Scientist: A tryptophan on one of the target's helices lies against the binder's middle helix. The target is the YorD domain-containing protein of bacteriophage SP-beta, and the binder is an 87-residue, three-helix minibinder.

Target sequence: MDIATAIHNLKPEYEFGIEYVVEDINGTLTLTWLQDIEDKPTDEEIDAKIIELQADWDNQEYVRERIKKYPSIEEQLDMQYWDSVNGTTTWADKIAEIKSAHPKT

Starting binder: SEEILEILLEEGVEFLEELVEAFLRKGYPDREEKEVFVEELRFELYRIVNEIRRVGREAGISPEVTRRIARRLARAFRRLVERVLNR

The predicted pose of the binder on its target:
């Protein structure tokens, strides 16, 4: 997780591009404050939030894997149509298969 | 001219809209799946804002104009997030 995500979580009232930006400057992500703000989170608060958010991100890998595997809505509508015609459950079986292959951690 | 930033804003919003539509076509995401997608979408927002800022600097456009464009993008982004979370 990164500086911009941490600031958004600490100060959701701030907007990227308005109060602050994070830019890749010569391979280093650099925080720039665009306004003189008294209530900015400290570097220590930002660093602690990054660690917390990284743990959450790592625990959510199963979600990202499921999203990659879900068929398109066009495919799912086709499966549902043929299930209706044939009296089968291929759509429901496929969705359940994807969720069981990538269980919530 | 400032018109280039308007074009980038429109293209950026369209790109984010396409990502949202593609995501919502993935069946019936649960709340956690929607929230993870929103975080990934936010990384794309950051890239768009930085591109707009870069182009604005190269074109000699004032930072005040760039901030107004960024504010409009932020409003559009909030509406897209509401679409994802409230589906």
């Amino acid at each position: 997780m990164d500086i911009a995500t941490a600031i958004h979580n600490l100060k959701p009232e701030y907007e990227f591009g308005i109060e602050y930006v994070v830019e890749d400057i010569n391979g280093t992500l650099t925080l720039t404050w665009l306004q003189d703000i008294e209530d900015k989170p400290t570097d220590e608060e930002i660093d602690a939030k990054i660690i917390e958010l990284q743990a959450d991100w790592d625990n959510q890998e199963y979600v990202r894997e499921r999203i990659k595997k879900y068929p398109s809505i066009e495919e799912q509508l086709d499966m549902q149509y043929w299930d209706s015609v044939n009296g089968t459950t291929t759509w429901a079986d496929k969705i359940a298969e994807i969720k069981s292959a990538h269980p919530k951690t | 001219s400032e018109e280039i930033l308007e074009i980038l804003l429109e293209e950026g919003v369209e790109f984010l809209e396409e990502l949202v539509e593609a995501f919502l076509r993935k069946g019936y995401p649960d709340r956690e799946e929607k929230e993870v997608f929103v975080e990934e979408l936010r990384f794309e927002l950051y890239r768009i804002v930085n591109e707009i800022r870069r182009v604005g600097r190269e074109a000699g456009i004032s930072p005040e104009v760039t901030r107004r464009i960024a504010r409009r993008l932020a409003r559009a982004f909030r509406r897209l997030v509401e679409r994802v979370l409230n589906r």

How do we judge replacements in the binder?

Colleague: Each mutant is made from the best design so far, the incumbent, and compared with it. The structures and every gain or loss in binding are computed, with no measurement to confirm them.

Scientist: What happens with G to N at position 27 and E to K at position 33?

Colleague: The pair is predicted to be severely damaging. Binder G27, in a loop, only grazes target Q76, while E33 in helix 2 rests against target V63 and Y70 and hydrogen-bonds to the latter. The mutant has no reliable placement, perhaps because lysine cannot accept that bond.

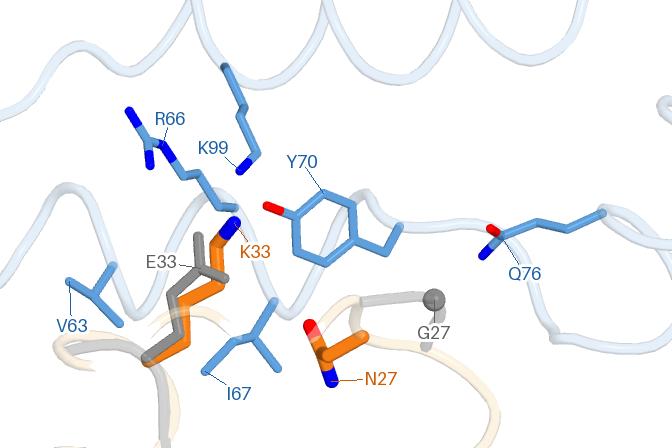
E to K at position 33 and G to N at position 27 are overlaid on the incumbent's pose, with old side chains gray, new ones orange, and target residues including V63, Y70 and Q76 blue. The close-ups each come from a single predicted structure, whose polar contacts are dashed; the discussion ignores those that don't recur across predictions.

Scientist: And E to Q at position 32 with R to K at position 42?

Colleague: That is computed to be strongly unfavorable. In helix 2, E32 hydrogen-bonds to target Y62, and R42 lies against target H8 and hydrogen-bonds to it. Both replacements look conservative, but they alter hydrogen-bonding groups, and no dependable complex emerges.

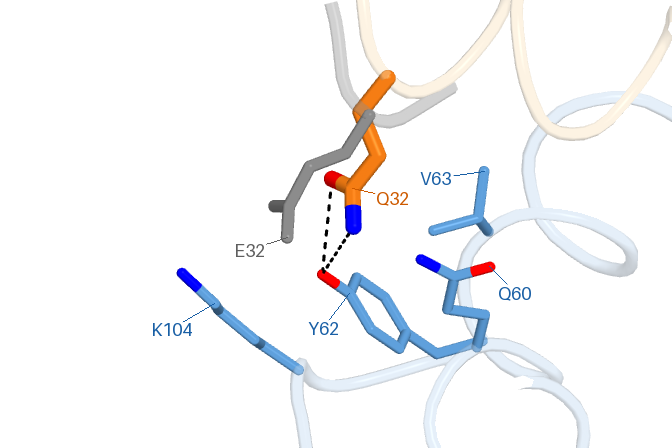
E to Q at position 32 appears with target Q60, Y62, V63 and K104.

Scientist: In helix 3, what about R to F at position 67 and R to E at position 78?

Colleague: They are predicted to be highly damaging, leaving the binding mode uncertain. Binder R67 only brushes target G17 and I18, but R78 forms a salt bridge with target E15. A glutamate there could turn attraction into repulsion.

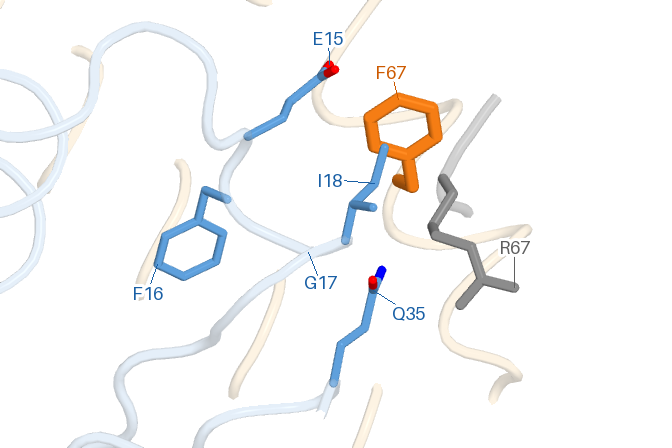
R to F at position 67 is shown near target G17, I18 and Q35.

Scientist: How about R to P at position 25 and E to R at position 33?

Colleague: This mutant is computed to be very unfavorable and cannot be placed with confidence. The backbone of R25, in helix 1, hydrogen-bonds to that of target I73. Proline may distort this geometry, while arginine may upset the contact with target Y70.

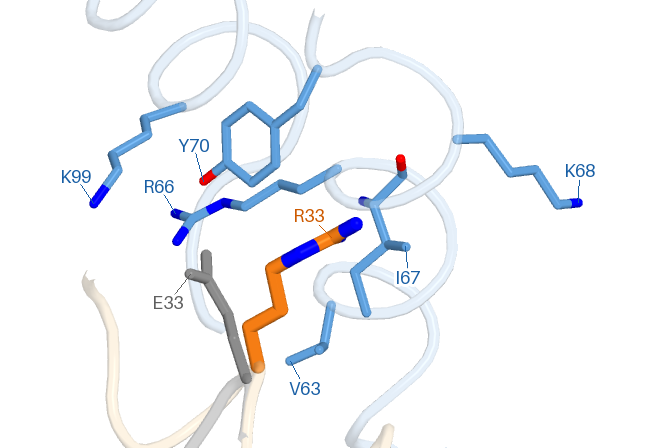
E to R at position 33 is overlaid on the incumbent's pose near target V63, R66 and Y70.

Scientist: Suppose we combine E to K at position 33 with E to K at position 40?

Colleague: The combination is predicted to be severely damaging, with no trustworthy pose. Binder E33 normally meets target V63 and Y70, and E40 leans on the target tryptophan, W57. Target R64, R66 and K99 lie nearby, so added positive charge is plausibly repelled.

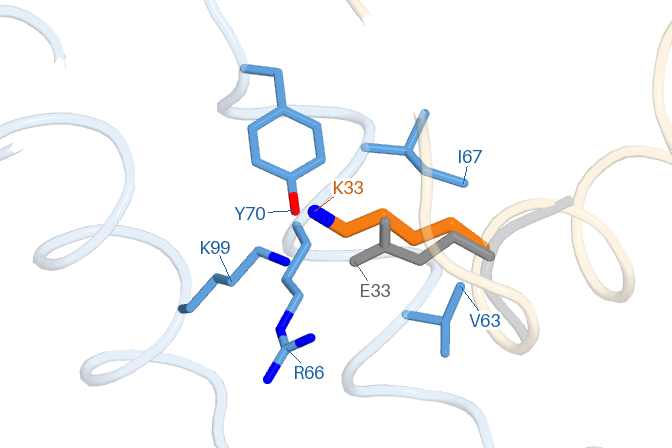
E to K at position 33 is set on the incumbent's pose beside target R66, Y70 and K99.

Scientist: What of F to M at position 43 and N to L at position 50, both in helix 2?

Colleague: They are predicted to be tolerated, about level with the incumbent, which stays. Methionine keeps the phenylalanine's contacts with target M1 and W57. Leucine still touches target F16 and trades a hydrogen bond to the target's V22 backbone for packing against V21 and E23. Binder A70 loses target G17. The gains and losses may cancel.

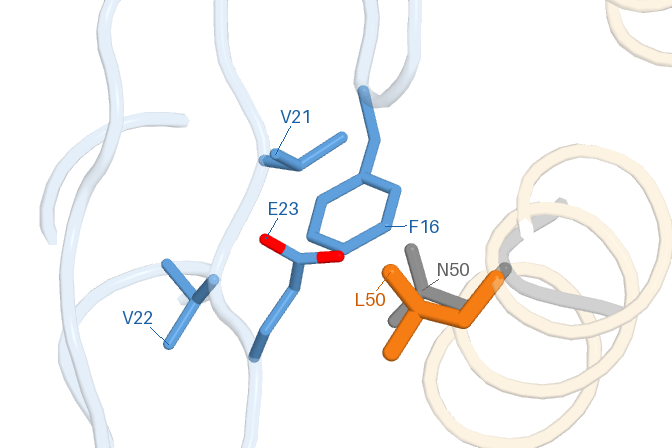
N to L at position 50 appears among target F16, V21, V22 and E23.

Scientist: And V to A at position 49 with R to E at position 67?

Colleague: These are computed to be strongly unfavorable, and the mutant's position is unresolved. V49 in helix 2 sits against target F16, which alanine may be too short to cover. The charge reversal near target G17 and I18 could also contribute.

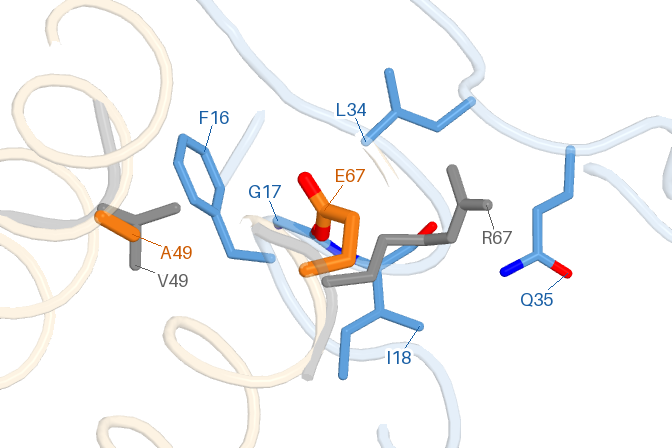
V to A at position 49 and R to E at position 67 are overlaid on the incumbent's pose near target F16, G17 and I18.

Scientist: What follows from R to K at position 42 and N to Y at position 50?

Colleague: The effect is predicted to be very damaging, with no credible pose. The original residues hydrogen-bond to target H8 and the V22 backbone. Tyrosine may crowd target F16. Lysine at 42 now recurs in a poor mutant, though it is never examined alone.

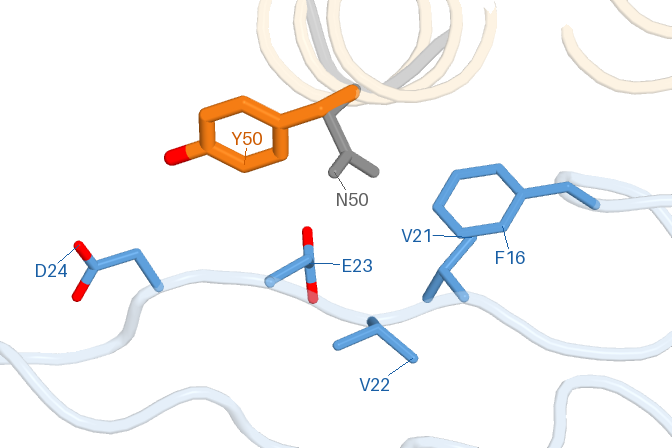
N to Y at position 50 is set on the incumbent's pose by target F16, V22 and E23.

Scientist: How do E to M at position 40 and R to E at position 53 fare?

Colleague: They are computed to be highly unfavorable, and no clear arrangement emerges. Binder E40 contacts target W57, while R53, further along helix 2, touches target V21 and pairs with E23. Facing that target acid with another acid is a likely cost.

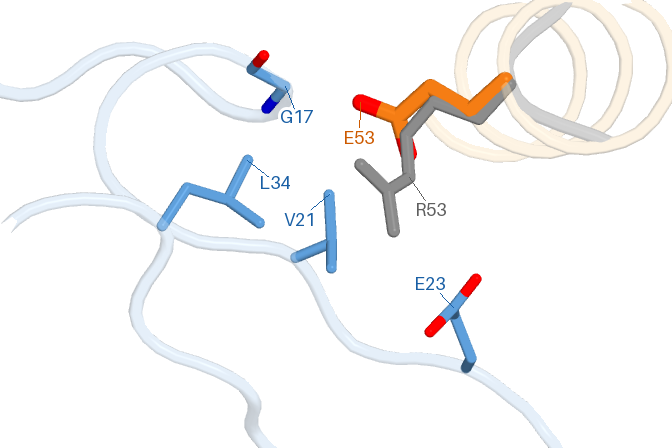
R to E at position 53 is overlaid on the incumbent's pose near target V21, E23 and L34.

Scientist: And E to M at position 40 with A to K at position 74?

Colleague: That pairing is predicted to be severely damaging. Binder E40 rests on target W57, and A74 in helix 3 on target E15. Lysine might seem suited to that acid, but without a reliable mutant structure, the contacts leave the result unexplained.

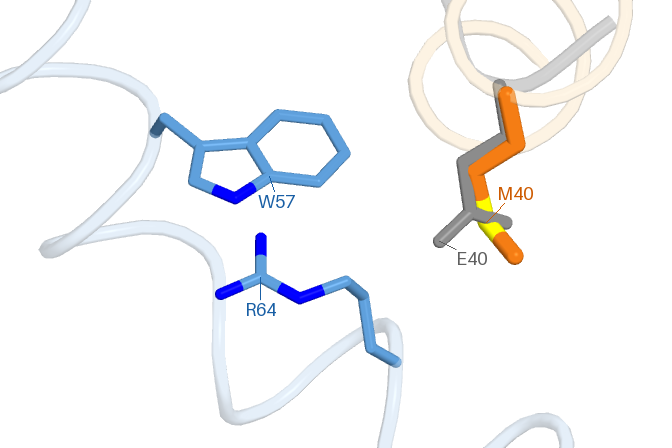
E to M at position 40 is shown with target W57 and R64.

Scientist: What about E to D at position 40 and R to Y at position 42?

Colleague: Together they are computed to be very unfavorable, with no convincing placement. Aspartate keeps the charge but may fall short of target W57, and tyrosine may not reproduce arginine's fit against target H8.

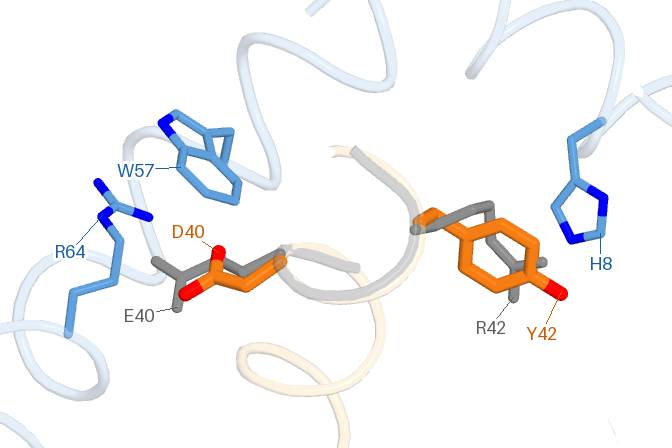
E to D at position 40 and R to Y at position 42 are set on the incumbent's pose with target H8, W57 and R64.

Scientist: Suppose we take R to M at position 42 and R to L at position 57?

Colleague: This is predicted to be highly damaging, and the pose is uncertain. Binder R42 hydrogen-bonds to target H8, and R57 in helix 2 forms a salt bridge with target E23. Hydrophobic side chains probably serve these polar partners poorly.

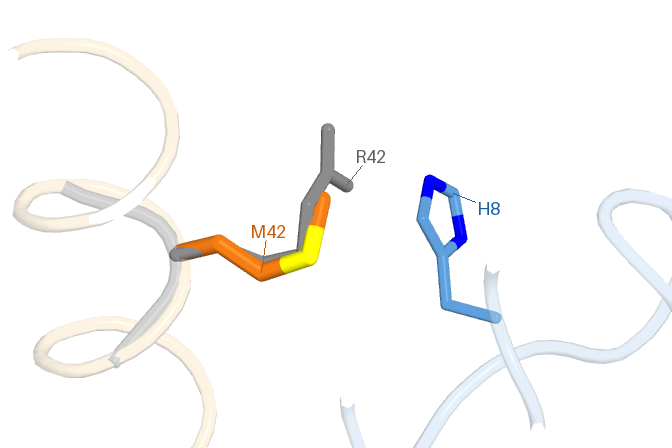
R to M at position 42 is overlaid on the incumbent's pose beside target H8.

Scientist: And L to K at position 45 with R to K at position 78?

Colleague: The pair is predicted to be advantageous, and this mutant becomes the incumbent. L45 in helix 2 has no stable target contact, whereas K45 forms a salt bridge with target E15. Binder position 78 gives up its own bridge to that acid. Helix 2 may be the better place from which to supply the charge.

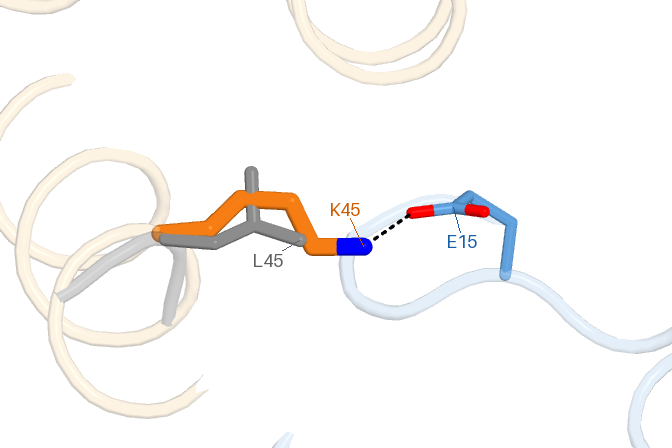
L to K at position 45 appears with target E15.

Scientist: What do P to H at position 29 and A to L at position 74 do?

Colleague: They are computed to be unfavorable, so neither is kept. H29, in the binder's loop, newly touches target Y70, and L74 stays against target E15. Binder Y28 gains target I95, while D30 and E33 gain salt bridges to target K99 and R66. However, binder V36 loses target R64, and R42 its hydrogen bond to target H8. Added contacts need not mean a better fit.

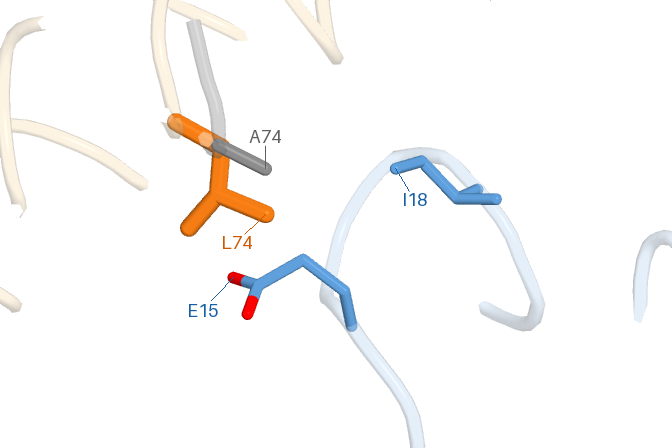
A to L at position 74 is shown with target E15 and I18.

Scientist: How about Y to F at position 28 and E to Q at position 39?

Colleague: These are computed to be favorable, and both carry forward. E39 in helix 2 only skims target M1, T5 and W57, but Q39 settles against M1 and W57 and hydrogen-bonds to T5. Binder V36 also reaches target W57. A neutral amide may suit this partly hydrophobic patch better than a charge. Loop position 28 has no persistent contact either way, though it could still contribute.

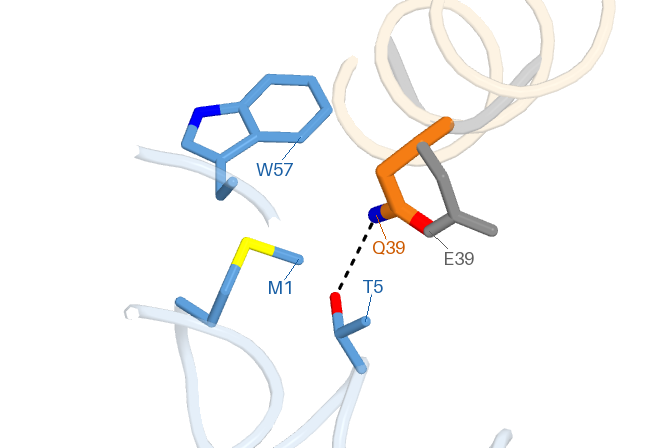
E to Q at position 39 appears among target M1, T5 and W57.

Scientist: And V to I at position 13 with R to E at position 31?

Colleague: They are predicted to be tolerated, with essentially no change, so the incumbent stands. These positions, in helices 1 and 2, make no lasting target contact before or after, which probably explains it.

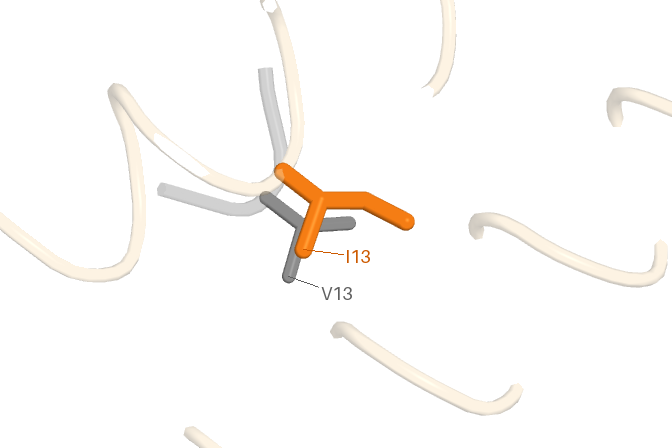
V to I at position 13 is shown with no target residue close enough to draw.

Scientist: What comes of V to W at position 49 and R to H at position 53?

Colleague: The mutant is predicted to be severely damaging. W49 still meets target F16. H53 also lies against that ring, without arginine's packing on target V21 and L34 or its salt bridge to E23. Binder R42 loses its hydrogen bond to target H8, and R71 loses target I18. Histidine's shorter reach and tryptophan's bulk may both matter.

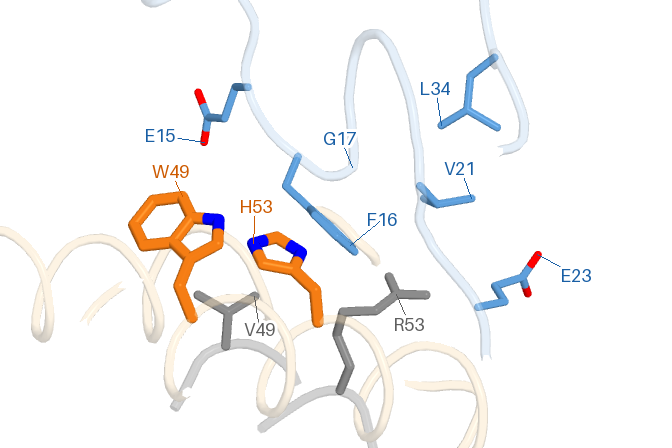
V to W at position 49 and R to H at position 53 appear with target F16, V21, E23 and L34.

Scientist: And R to E at position 25 with F to W at position 43?

Colleague: That is predicted to be advantageous and gives a new incumbent. W43 keeps the packing against target M1 and W57 and adds hydrogen bonds to target D2 and T5, so its polar ring nitrogen plausibly helps. E25 retains the backbone bond to target I73. The gain comes despite binder K26 and R42 losing hydrogen bonds to the target's Y70 backbone and H8, respectively.

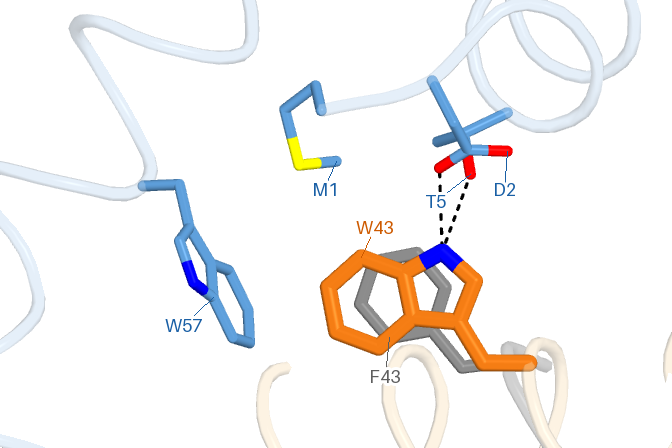
F to W at position 43 is shown among target M1, D2, T5 and W57.

Scientist: Which design is best overall?

Colleague: This incumbent, which is computed to be far more favorable than the start and has a confidently predicted interface. Its new residues are E25, F28, Q39, W43, K45 and K78.

Final binder: SEEILEILLEEGVEFLEELVEAFLEKGFPDREEKEVFVQELRWEKYRIVNEIRRVGREAGISPEVTRRIARRLARAFKRLVERVLNR

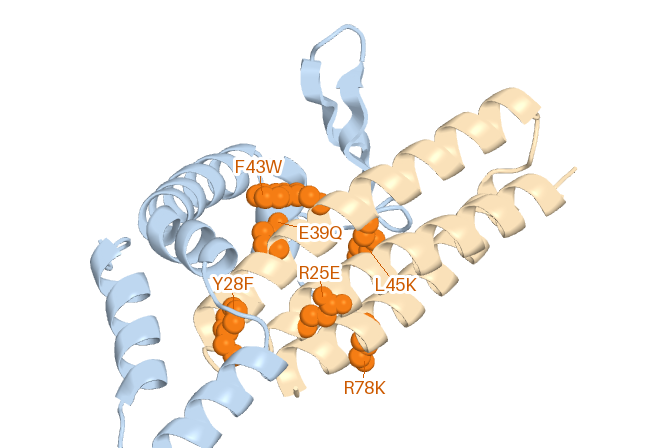
The whole final complex has the target pale blue, the binder pale orange, and side chains that differ from the start as orange spheres.

Scientist: So what does this target want from a binder?

Colleague: The predictions favor an interface carried by helix 2, although paired replacements make each individual preference an inference. Around target M1, T5 and W57, they favor side chains that both pack and hydrogen-bond, like Q39 and W43, with V36 and E40 alongside. Target F16 takes binder Y46, a compact V49 and N50, where leucine also appears acceptable. The target's acids suit positive partners: binder K45 for E15, and binder R53 and R57 for E23. At the other end, binder F28, E32 and E33 cover target Y62, V63, I67 and Y70 in the final model, while the backbone at position 25 holds target I73.

The predictions also favor keeping R42 against target H8, even without its hydrogen bond. They argue against positive charge at 33 or 40, proline at 25, a much smaller or larger residue at 49, and removing the arginines that face target E23.